Designing a minibinder against the Micrococcus Tat pathway signal sequence domain protein

Target sequence: MRMDIKKKLAALSAGAVVAGLLTAAPSAGAAPTPAGEDTPSLDAYCAEEYWTNTSVTSNIFKQSHSSYSSVSGAPGVTLTIATGRTFGVSGDITGELSGDVSAILAGVSAKAGTRVGVNYSSTNTVSGSWKVPSTYTNGGKLAIGAKRAQGTWSRQMLNKSCNVVTLRSGSFYTPWQQFYFQHYRL

Starting binder sequence: SRITFEEFIAELERLLKEKGYELPADLLKALEENKDDRDKVVQLVMDFMSKKGISGRKFERLIDAFIQ

Computed backbone of the complex, before any changes:
Amino acid sequence: MRMDIKKKLAALSAGAVVAGLLTAAPSAGAAPTPAGEDTPSLDAYCAEEYWTNTSVTSNIFKQSHSSYSSVSGAPGVTLTIATGRTFGVSGDITGELSGDVSAILAGVSAKAGTRVGVNYSSTNTVSGSWKVPSTYTNGGKLAIGAKRAQGTWSRQMLNKSCNVVTLRSGSFYTPWQQFYFQHYRL
Amino acid sequence: SRITFEEFIAELERLLKEKGYELPADLLKALEENKDDRDKVVQLVMDFMSKKGISGRKFERLIDAFIQ
């Protein structure tokens, strides 16, 4: 119902630009031609272009690796994680060459709506606080970490024969470059 | 079941070599100076990996095994 503004912009950035070159230069004299017939010369000729596709399928919280990254408490207790300590969340990208990483991160950041990196480590400057609901009879937990944008990527090209080919592909789990506080029922 | 500091360093060096990196002498010295503070060790390793753009599931599993 309130759909599509981000998706339309993301679709343009996700490689639709390459398809737009093909659609923006309509052939003159587009009479019906015999199907399947090729001349000895090149039938189609495209300028080579390269792009990186990213598809973010989820954003999943990962607790910081620190031993002090969570606190637990009884129903009705307010749990607090203070500022001033350093926290870190690791990430992963697979299948990439080193030159792919910046484009993957840029594409993921655009889709996630926030900057992502291969890892995130920083000193926390914002406290987190949460009151355990009284209905959580076994208590609750508050944790600091980061959401990780999770999905797949590919490096593609349009070759001179106007075929789209995939050069490399893989997956990612790339943390947002900001902390998040997640709470749990125990 | 908690891995020792020495086991952590040996595996870290192995994983770094797989990625084409070496553990810098200055970092190793800092890790050794802080080996009784596992949170500090992990912080130093994460800072290094972040600056170099190093990531991977094997590093994540190693860090989790050390900090638990």

Every structure and outcome here reflects a computed prediction of the interface, not a laboratory measurement.

1. Problem: How does D39M+I54R alter the way the binder recognises the target? Solution: Predicted recognition worsens sharply, so the starting design remains the template. Its Asp39, in helix 3, hydrogen-bonds to target Ser67, which a methionine side chain is poorly suited to do. The backbone of binder Ile54, in a loop, bonds to target Asn119. The variant cannot be placed reliably, and either replacement could be responsible.

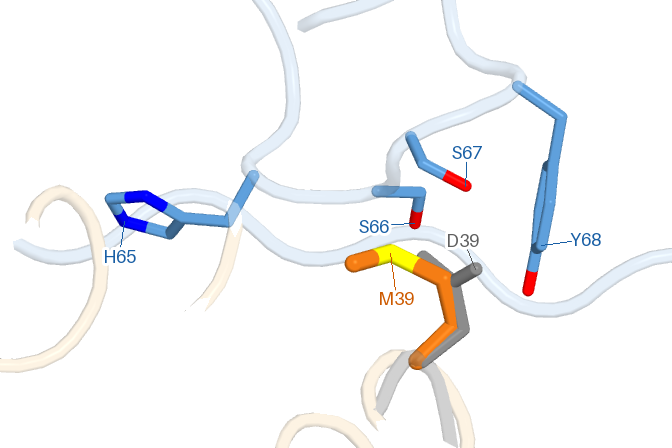
D39M overlaid on the template's pose, with the old side chain gray, the new one orange, and target His65, Ser66, Ser67 and Tyr68 blue. These views use one predicted model apiece and draw its polar contacts as dashes; the discussion ignores those that don't recur across predictions.

2. Problem: Is the D39G+I54L variant a stronger or weaker binder than the template? Solution: It is predicted to be much weaker, with no dependable binding arrangement. Leucine closely resembles isoleucine, so the likelier cause is glycine, which removes the side chain facing target Ser67 and Tyr68 and may loosen helix 3.

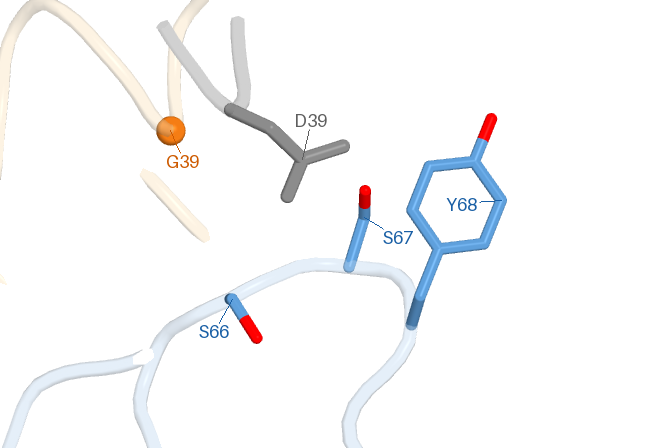
D39G beside target Ser66, Ser67 and Tyr68.

3. Problem: Is R57K+I63R bad news for binding? Solution: Yes, the prediction is far worse, and the binder's placement is uncertain. In the template's helix 4, Arg57 meets target Asp92 and Tyr173, while Ile63 rests against target His65. Lysine may not reproduce arginine's hydrogen bonding, and a positive charge may suit His65 poorly.

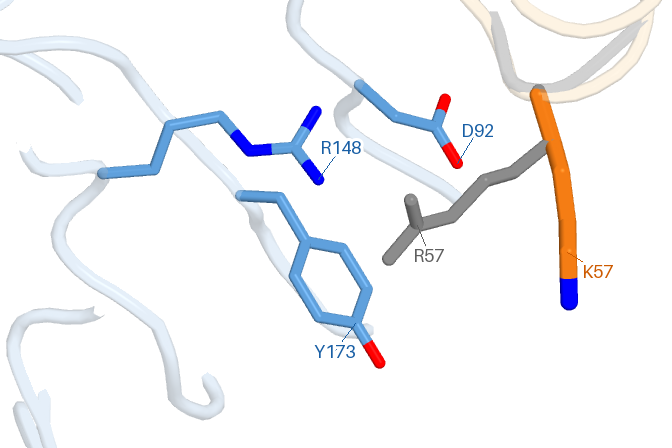
R57K overlaid on the template's pose, near target Asp92, Arg148 and Tyr173.

4. Problem: How does Q43E+I63F alter recognition of the target? Solution: Predicted recognition improves, and this variant becomes the template. Binder Glu43, in helix 3, keeps glutamine's hydrogen bond to target Thr86, and Phe63 takes over the contact with target His65. An aromatic ring may fit histidine better than isoleucine does, though the two replacements are not tested separately. Elsewhere, binder Ser55 gains contact with target Asp92, while binder Asp47 loses its bond to target Ser121.

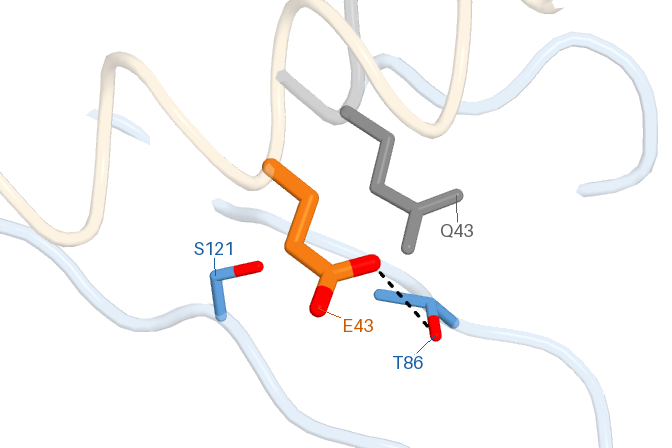
Q43E beside target Thr86 and Ser121.

5. Problem: Is the M46L+F63I variant stronger or weaker than the template? Solution: Weaker, as modelled. Binder Met46, in helix 3, lies across target His65, Gly88, Val89 and Asn119. Leucine trades His65 and Val89 for Ser90 and Ser121, perhaps because its branched chain has less reach. Binder Ile63 still meets target His65, but without an aromatic face.

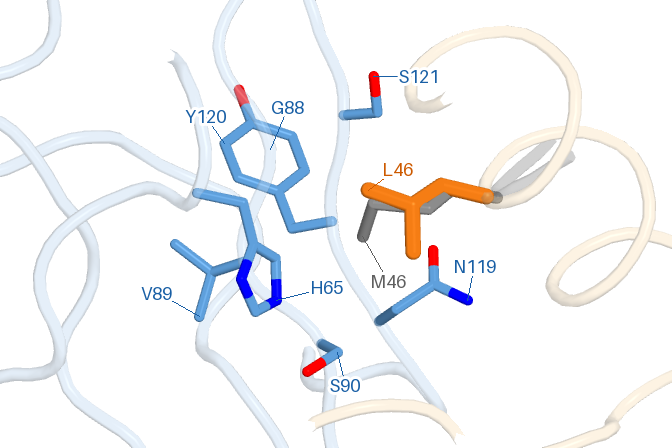
M46L among target His65, Gly88, Val89, Ser90, Asn119 and Ser121.

6. Problem: Does M46W+D64T spell trouble for binding? Solution: Yes, predicted binding falls steeply, and no trustworthy pose emerges. Tryptophan may be too bulky and rigid to lie where methionine does. Threonine also replaces the helix 4 carboxylate that hydrogen-bonds to target His65.

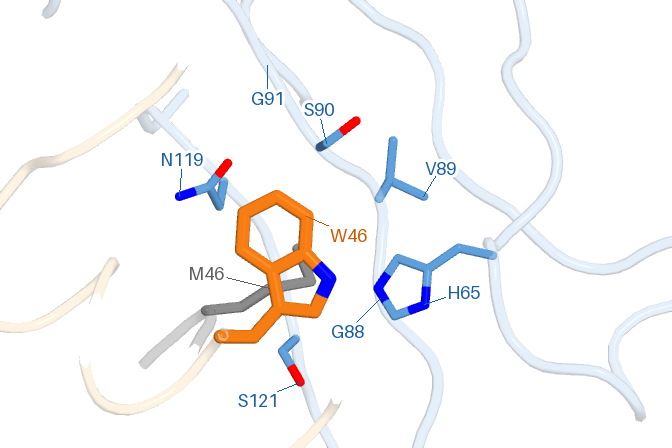
M46W among target His65, Gly88, Val89, Ser90 and Asn119.

7. Problem: How does D47K+M49Q change the way the binder recognises the target? Solution: Computed recognition improves, and both helix 3 replacements enter the template. Binder Met49 only grazes target Val118 and Asn119, whereas the Gln49 amide hydrogen-bonds to Asn119, which loses its bond to the binder's Ile54 backbone. Binder Asp47 has no steady partner, and Lys47 just brushes target Ser121. Binder Met46 also gains contact with Ser121. The new hydrogen bond plausibly helps, but its contribution is not isolated.

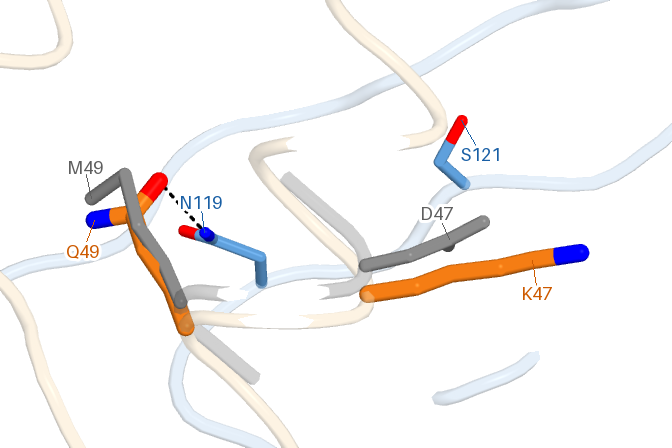
D47K+M49Q beside target Asn119 and Ser121.

8. Problem: Is the I54V+E60D variant a stronger or weaker binder than the template? Solution: It is expected to be weaker. Binder Asp60, in helix 4, keeps glutamate's salt bridges to target Lys62 and Arg148 and hydrogen-bonds to target His65 and Ser90. Binder position 54 stays marginal to the interface. These contacts do not explain the decline.

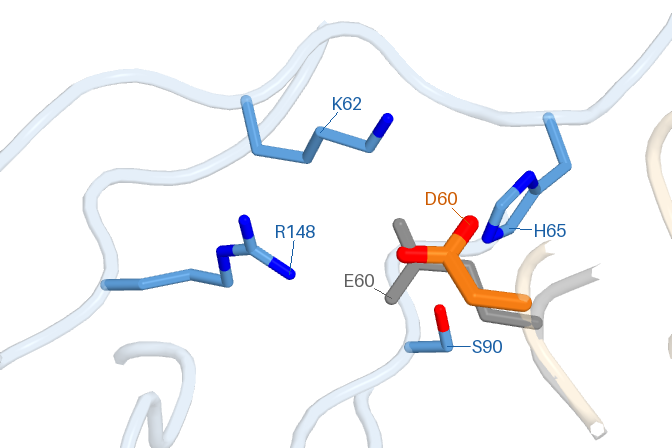
E60D among target Lys62, His65, Ser90 and Arg148.

9. Problem: Is K19Y+E43L bad news for binding? Solution: Yes, very bad news in the prediction. Binder Lys19, in helix 1, forms a salt bridge with target Glu96, whereas uncharged tyrosine finds no steady partner. Binder Leu43 still touches target Thr86, but the binder shifts and its Glu60 loses the bridge to target Lys62. Losing these charge pairs may explain the drop.

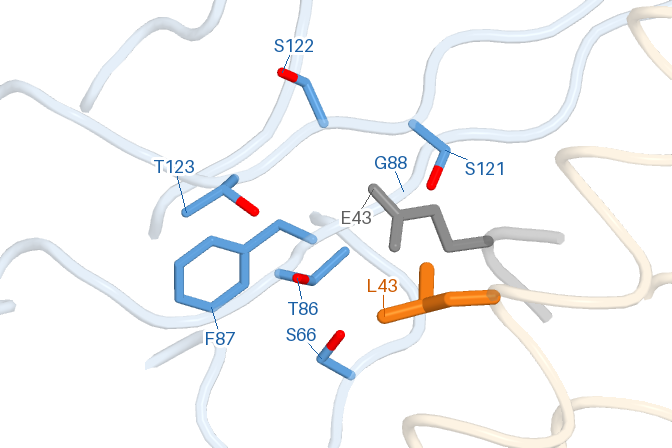
E43L near target Thr86, Phe87, Gly88 and Ser121.

10. Problem: How does M46W+S50I alter recognition? Solution: Modelled recognition worsens greatly. Binder Trp46 touches target Phe87, Gly88 and Ser121, giving up methionine's contacts with His65, Val89, Ser90 and Asn119. In helix 3, binder Ile50 sits more closely against target Asn119 than serine does, apparently without making up the loss.

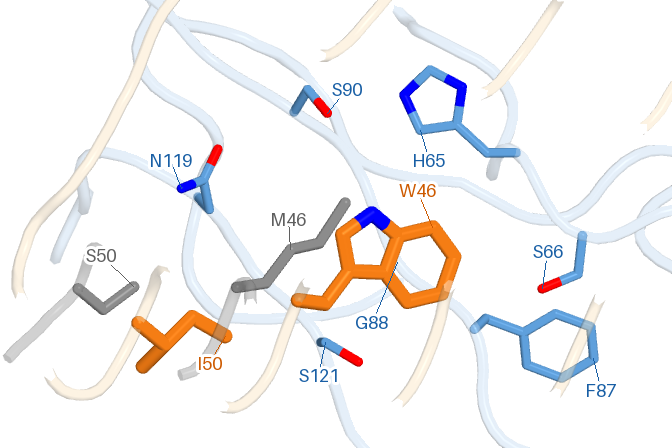
M46W+S50I among target His65, Phe87, Gly88, Asn119 and Ser121.

11. Problem: Is the Y21F+F63M+I67D variant stronger or weaker than the template? Solution: It is predicted to be stronger and becomes the template. Binder Met63 preserves the contact with target His65, so that contact needs no ring. In helix 4, binder Asp67 exchanges isoleucine's packing against target His65, Ser66 and Ser67 for a hydrogen bond between its own backbone and that of Ser66. Binder loop position 21 loses a faint contact with target Ser98. Aspartate may suit the target's polar loop, but no single replacement can take the credit.

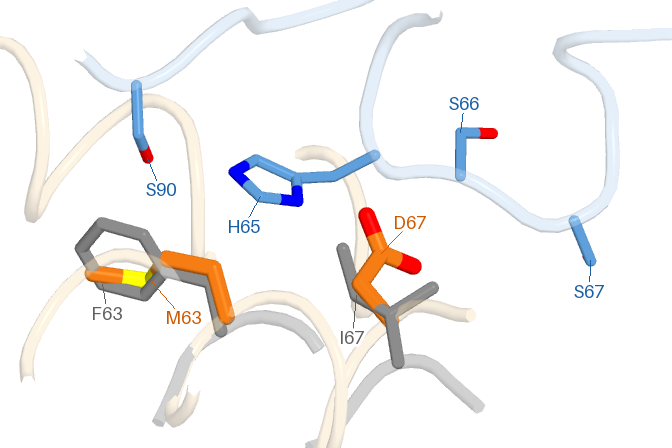
F63M+I67D beside target His65, Ser66, Ser67 and Ser90.

12. Problem: Does E43H+S55Y spell trouble for binding? Solution: Yes, computed binding is far poorer. Binder Ser55, in the loop before helix 4, hydrogen-bonds to the backbone of target Ile93. Tyrosine reaches further, to target Glu96 and Val101, but forfeits that bond, and binder Arg57 loses its salt bridge to target Asp92. These losses may outweigh the gains, which include a hydrogen bond from binder His43 to target Ser121.

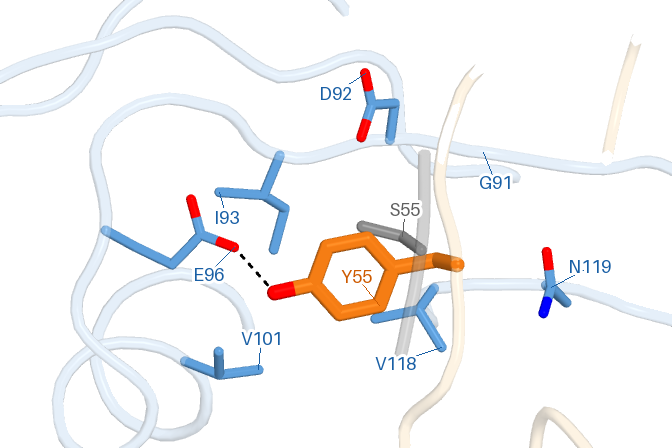
S55Y among target Asp92, Ile93, Glu96, Val101 and Val118.

13. Problem: How does E43T+G53R+S55Y alter recognition of the target? Solution: Predicted recognition deteriorates badly, leaving no credible pose. The binder's small Gly53 and Ser55 both lie near target Val118, so large side chains could crowd this loop. Threonine also shortens the side chain facing target Thr86.

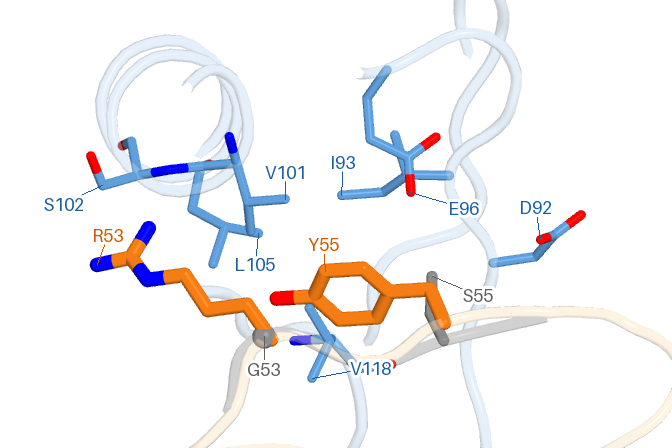
G53R+S55Y overlaid on the template's pose, near target Asp92, Ile93, Val101 and Val118.

14. Problem: Is the E43S+G56N variant a stronger or weaker binder than the template? Solution: Much weaker, as computed. Binder Ser43 bonds to target Ser121 but gives up glutamate's contact with target Thr86. Binder Asn56, like glycine, only skims target Gly91 and Asp92, while neighbouring binder Arg57 stops packing against Asp92. Shorter reach at 43 or a less flexible loop could be responsible.

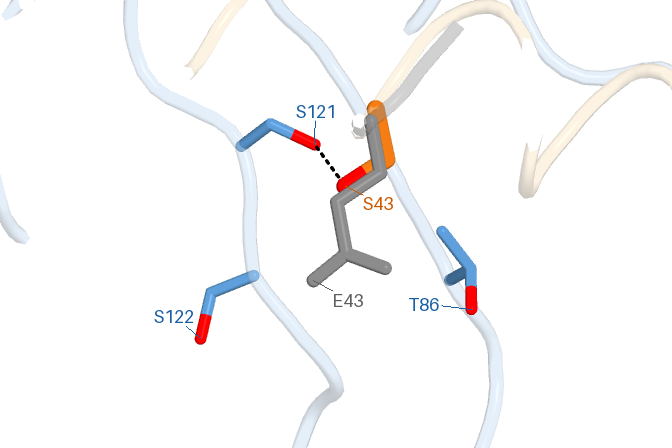
E43S beside target Thr86, Ser121 and Ser122.

15. Problem: Is R57Q+E60P bad news for binding? Solution: Yes, expected binding drops heavily, and the complex cannot be modelled with confidence. The replacements remove the charges that pair binder Arg57 with target Asp92 and binder Glu60 with target Lys62 and Arg148. Proline may also distort helix 4.

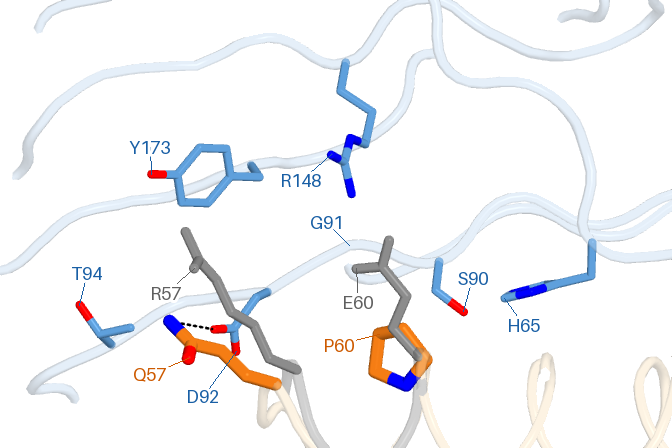
R57Q+E60P near target Ser90, Asp92, Arg148 and Tyr173.

16. Problem: How does R2K+E13R+S50F change recognition? Solution: Modelled recognition becomes far worse. Binder positions 2, near the chain's start, and 13, in helix 1, have little or no target contact before or after. Binder Phe50 presses against target Asn119, which serine only grazes. The binder shifts, possibly to accommodate the ring, and its Met46 loses target Ser90 and Ser121.

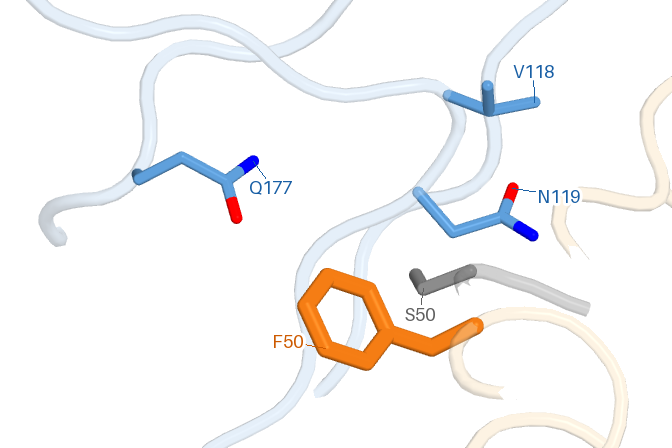
S50F beside target Val118, Asn119 and Gln177.

17. Problem: Is the D39E+S55V+M63T variant stronger or weaker than the template? Solution: It is predicted to be far weaker. Binder Glu39 gains a salt bridge to target Arg85, but binder Val55 has no hydroxyl for the backbone of target Ile93, and the short Thr63 loses target His65. Binder Arg57 and Asp64 also lose their respective bonds to target Asp92 and His65. Together, these losses probably outweigh the new contacts.

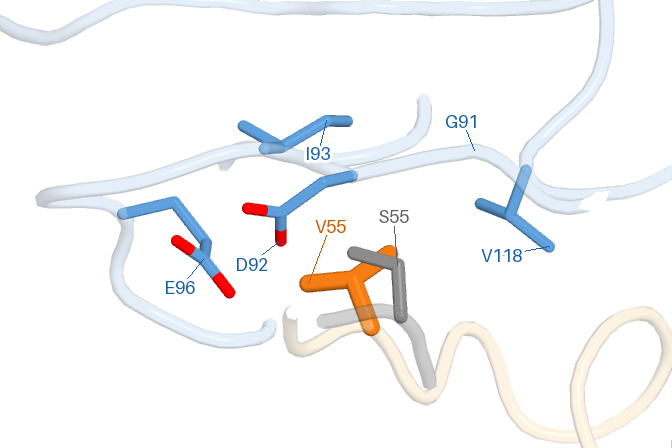
S55V among target Asp92, Ile93, Glu96 and Val118.

18. Problem: Does M46K+Q68T spell trouble for binding? Solution: Yes, predicted binding is much poorer, with no reliable placement. The binder's terminal Gln68 scarcely reaches target His65 and Ser66, so suspicion falls on Lys46. It puts a charge, likely costly to bury, where nonpolar methionine lies across the target's strands.

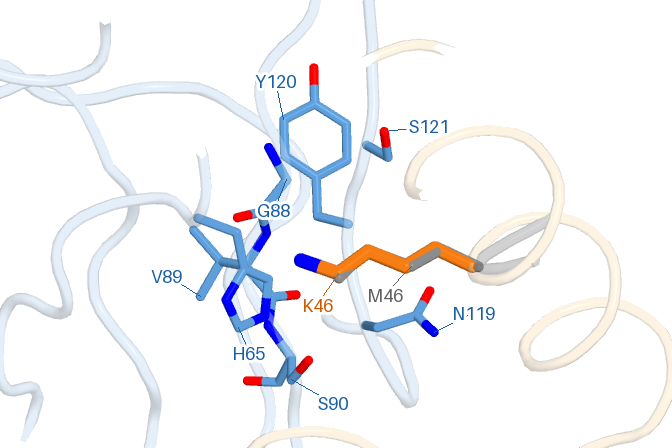
M46K overlaid on the template's pose, among target His65, Gly88, Val89, Ser90, Asn119 and Ser121.

The best design overall comes from trial 11 and carries Y21F+Q43E+D47K+M49Q+I63M+I67D relative to the start. It is predicted to bind far better than the starting design, with a confidently modelled interface.

Final sequence: SRITFEEFIAELERLLKEKGFELPADLLKALEENKDDRDKVVELVMKFQSKKGISGRKFERLMDAFDQ

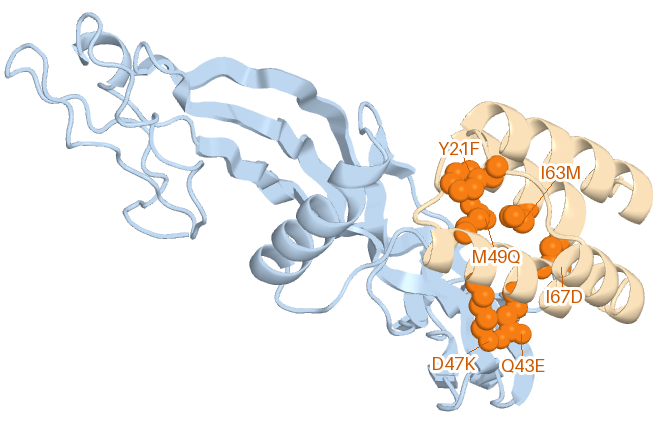
The whole final complex, with the target pale blue, the binder pale orange and side chains that differ from the start as orange spheres.

The predictions favor an interface carried by binder helices 3 and 4 and the loop between them, although individual preferences are inferred because every trial combines replacements. In helix 3, they favor Asp39 bonding to target Ser66, Glu43 against target Thr86, and flexible, nonpolar Met46 spanning target His65 and the neighbouring strands. In the loop, they favor a small hydroxyl side chain, Ser55, bonding to the backbone of target Ile93.

In helix 4, the favored charges complement the target's: binder Arg57 faces Asp92, and binder Glu60 faces Lys62 and Arg148. Target His65 appears to prefer a sizeable nonpolar neighbour, methionine or phenylalanine at binder position 63, along with a hydrogen bond from binder Asp64. Binder Asp67 adds a backbone bond to target Ser66.

The predictions discourage replacing Met46, adding bulk at binder position 50 or in the loop, placing short or positively charged side chains at 63, and disturbing the salt bridges. Extra contacts do not rescue variants that give up the central ones.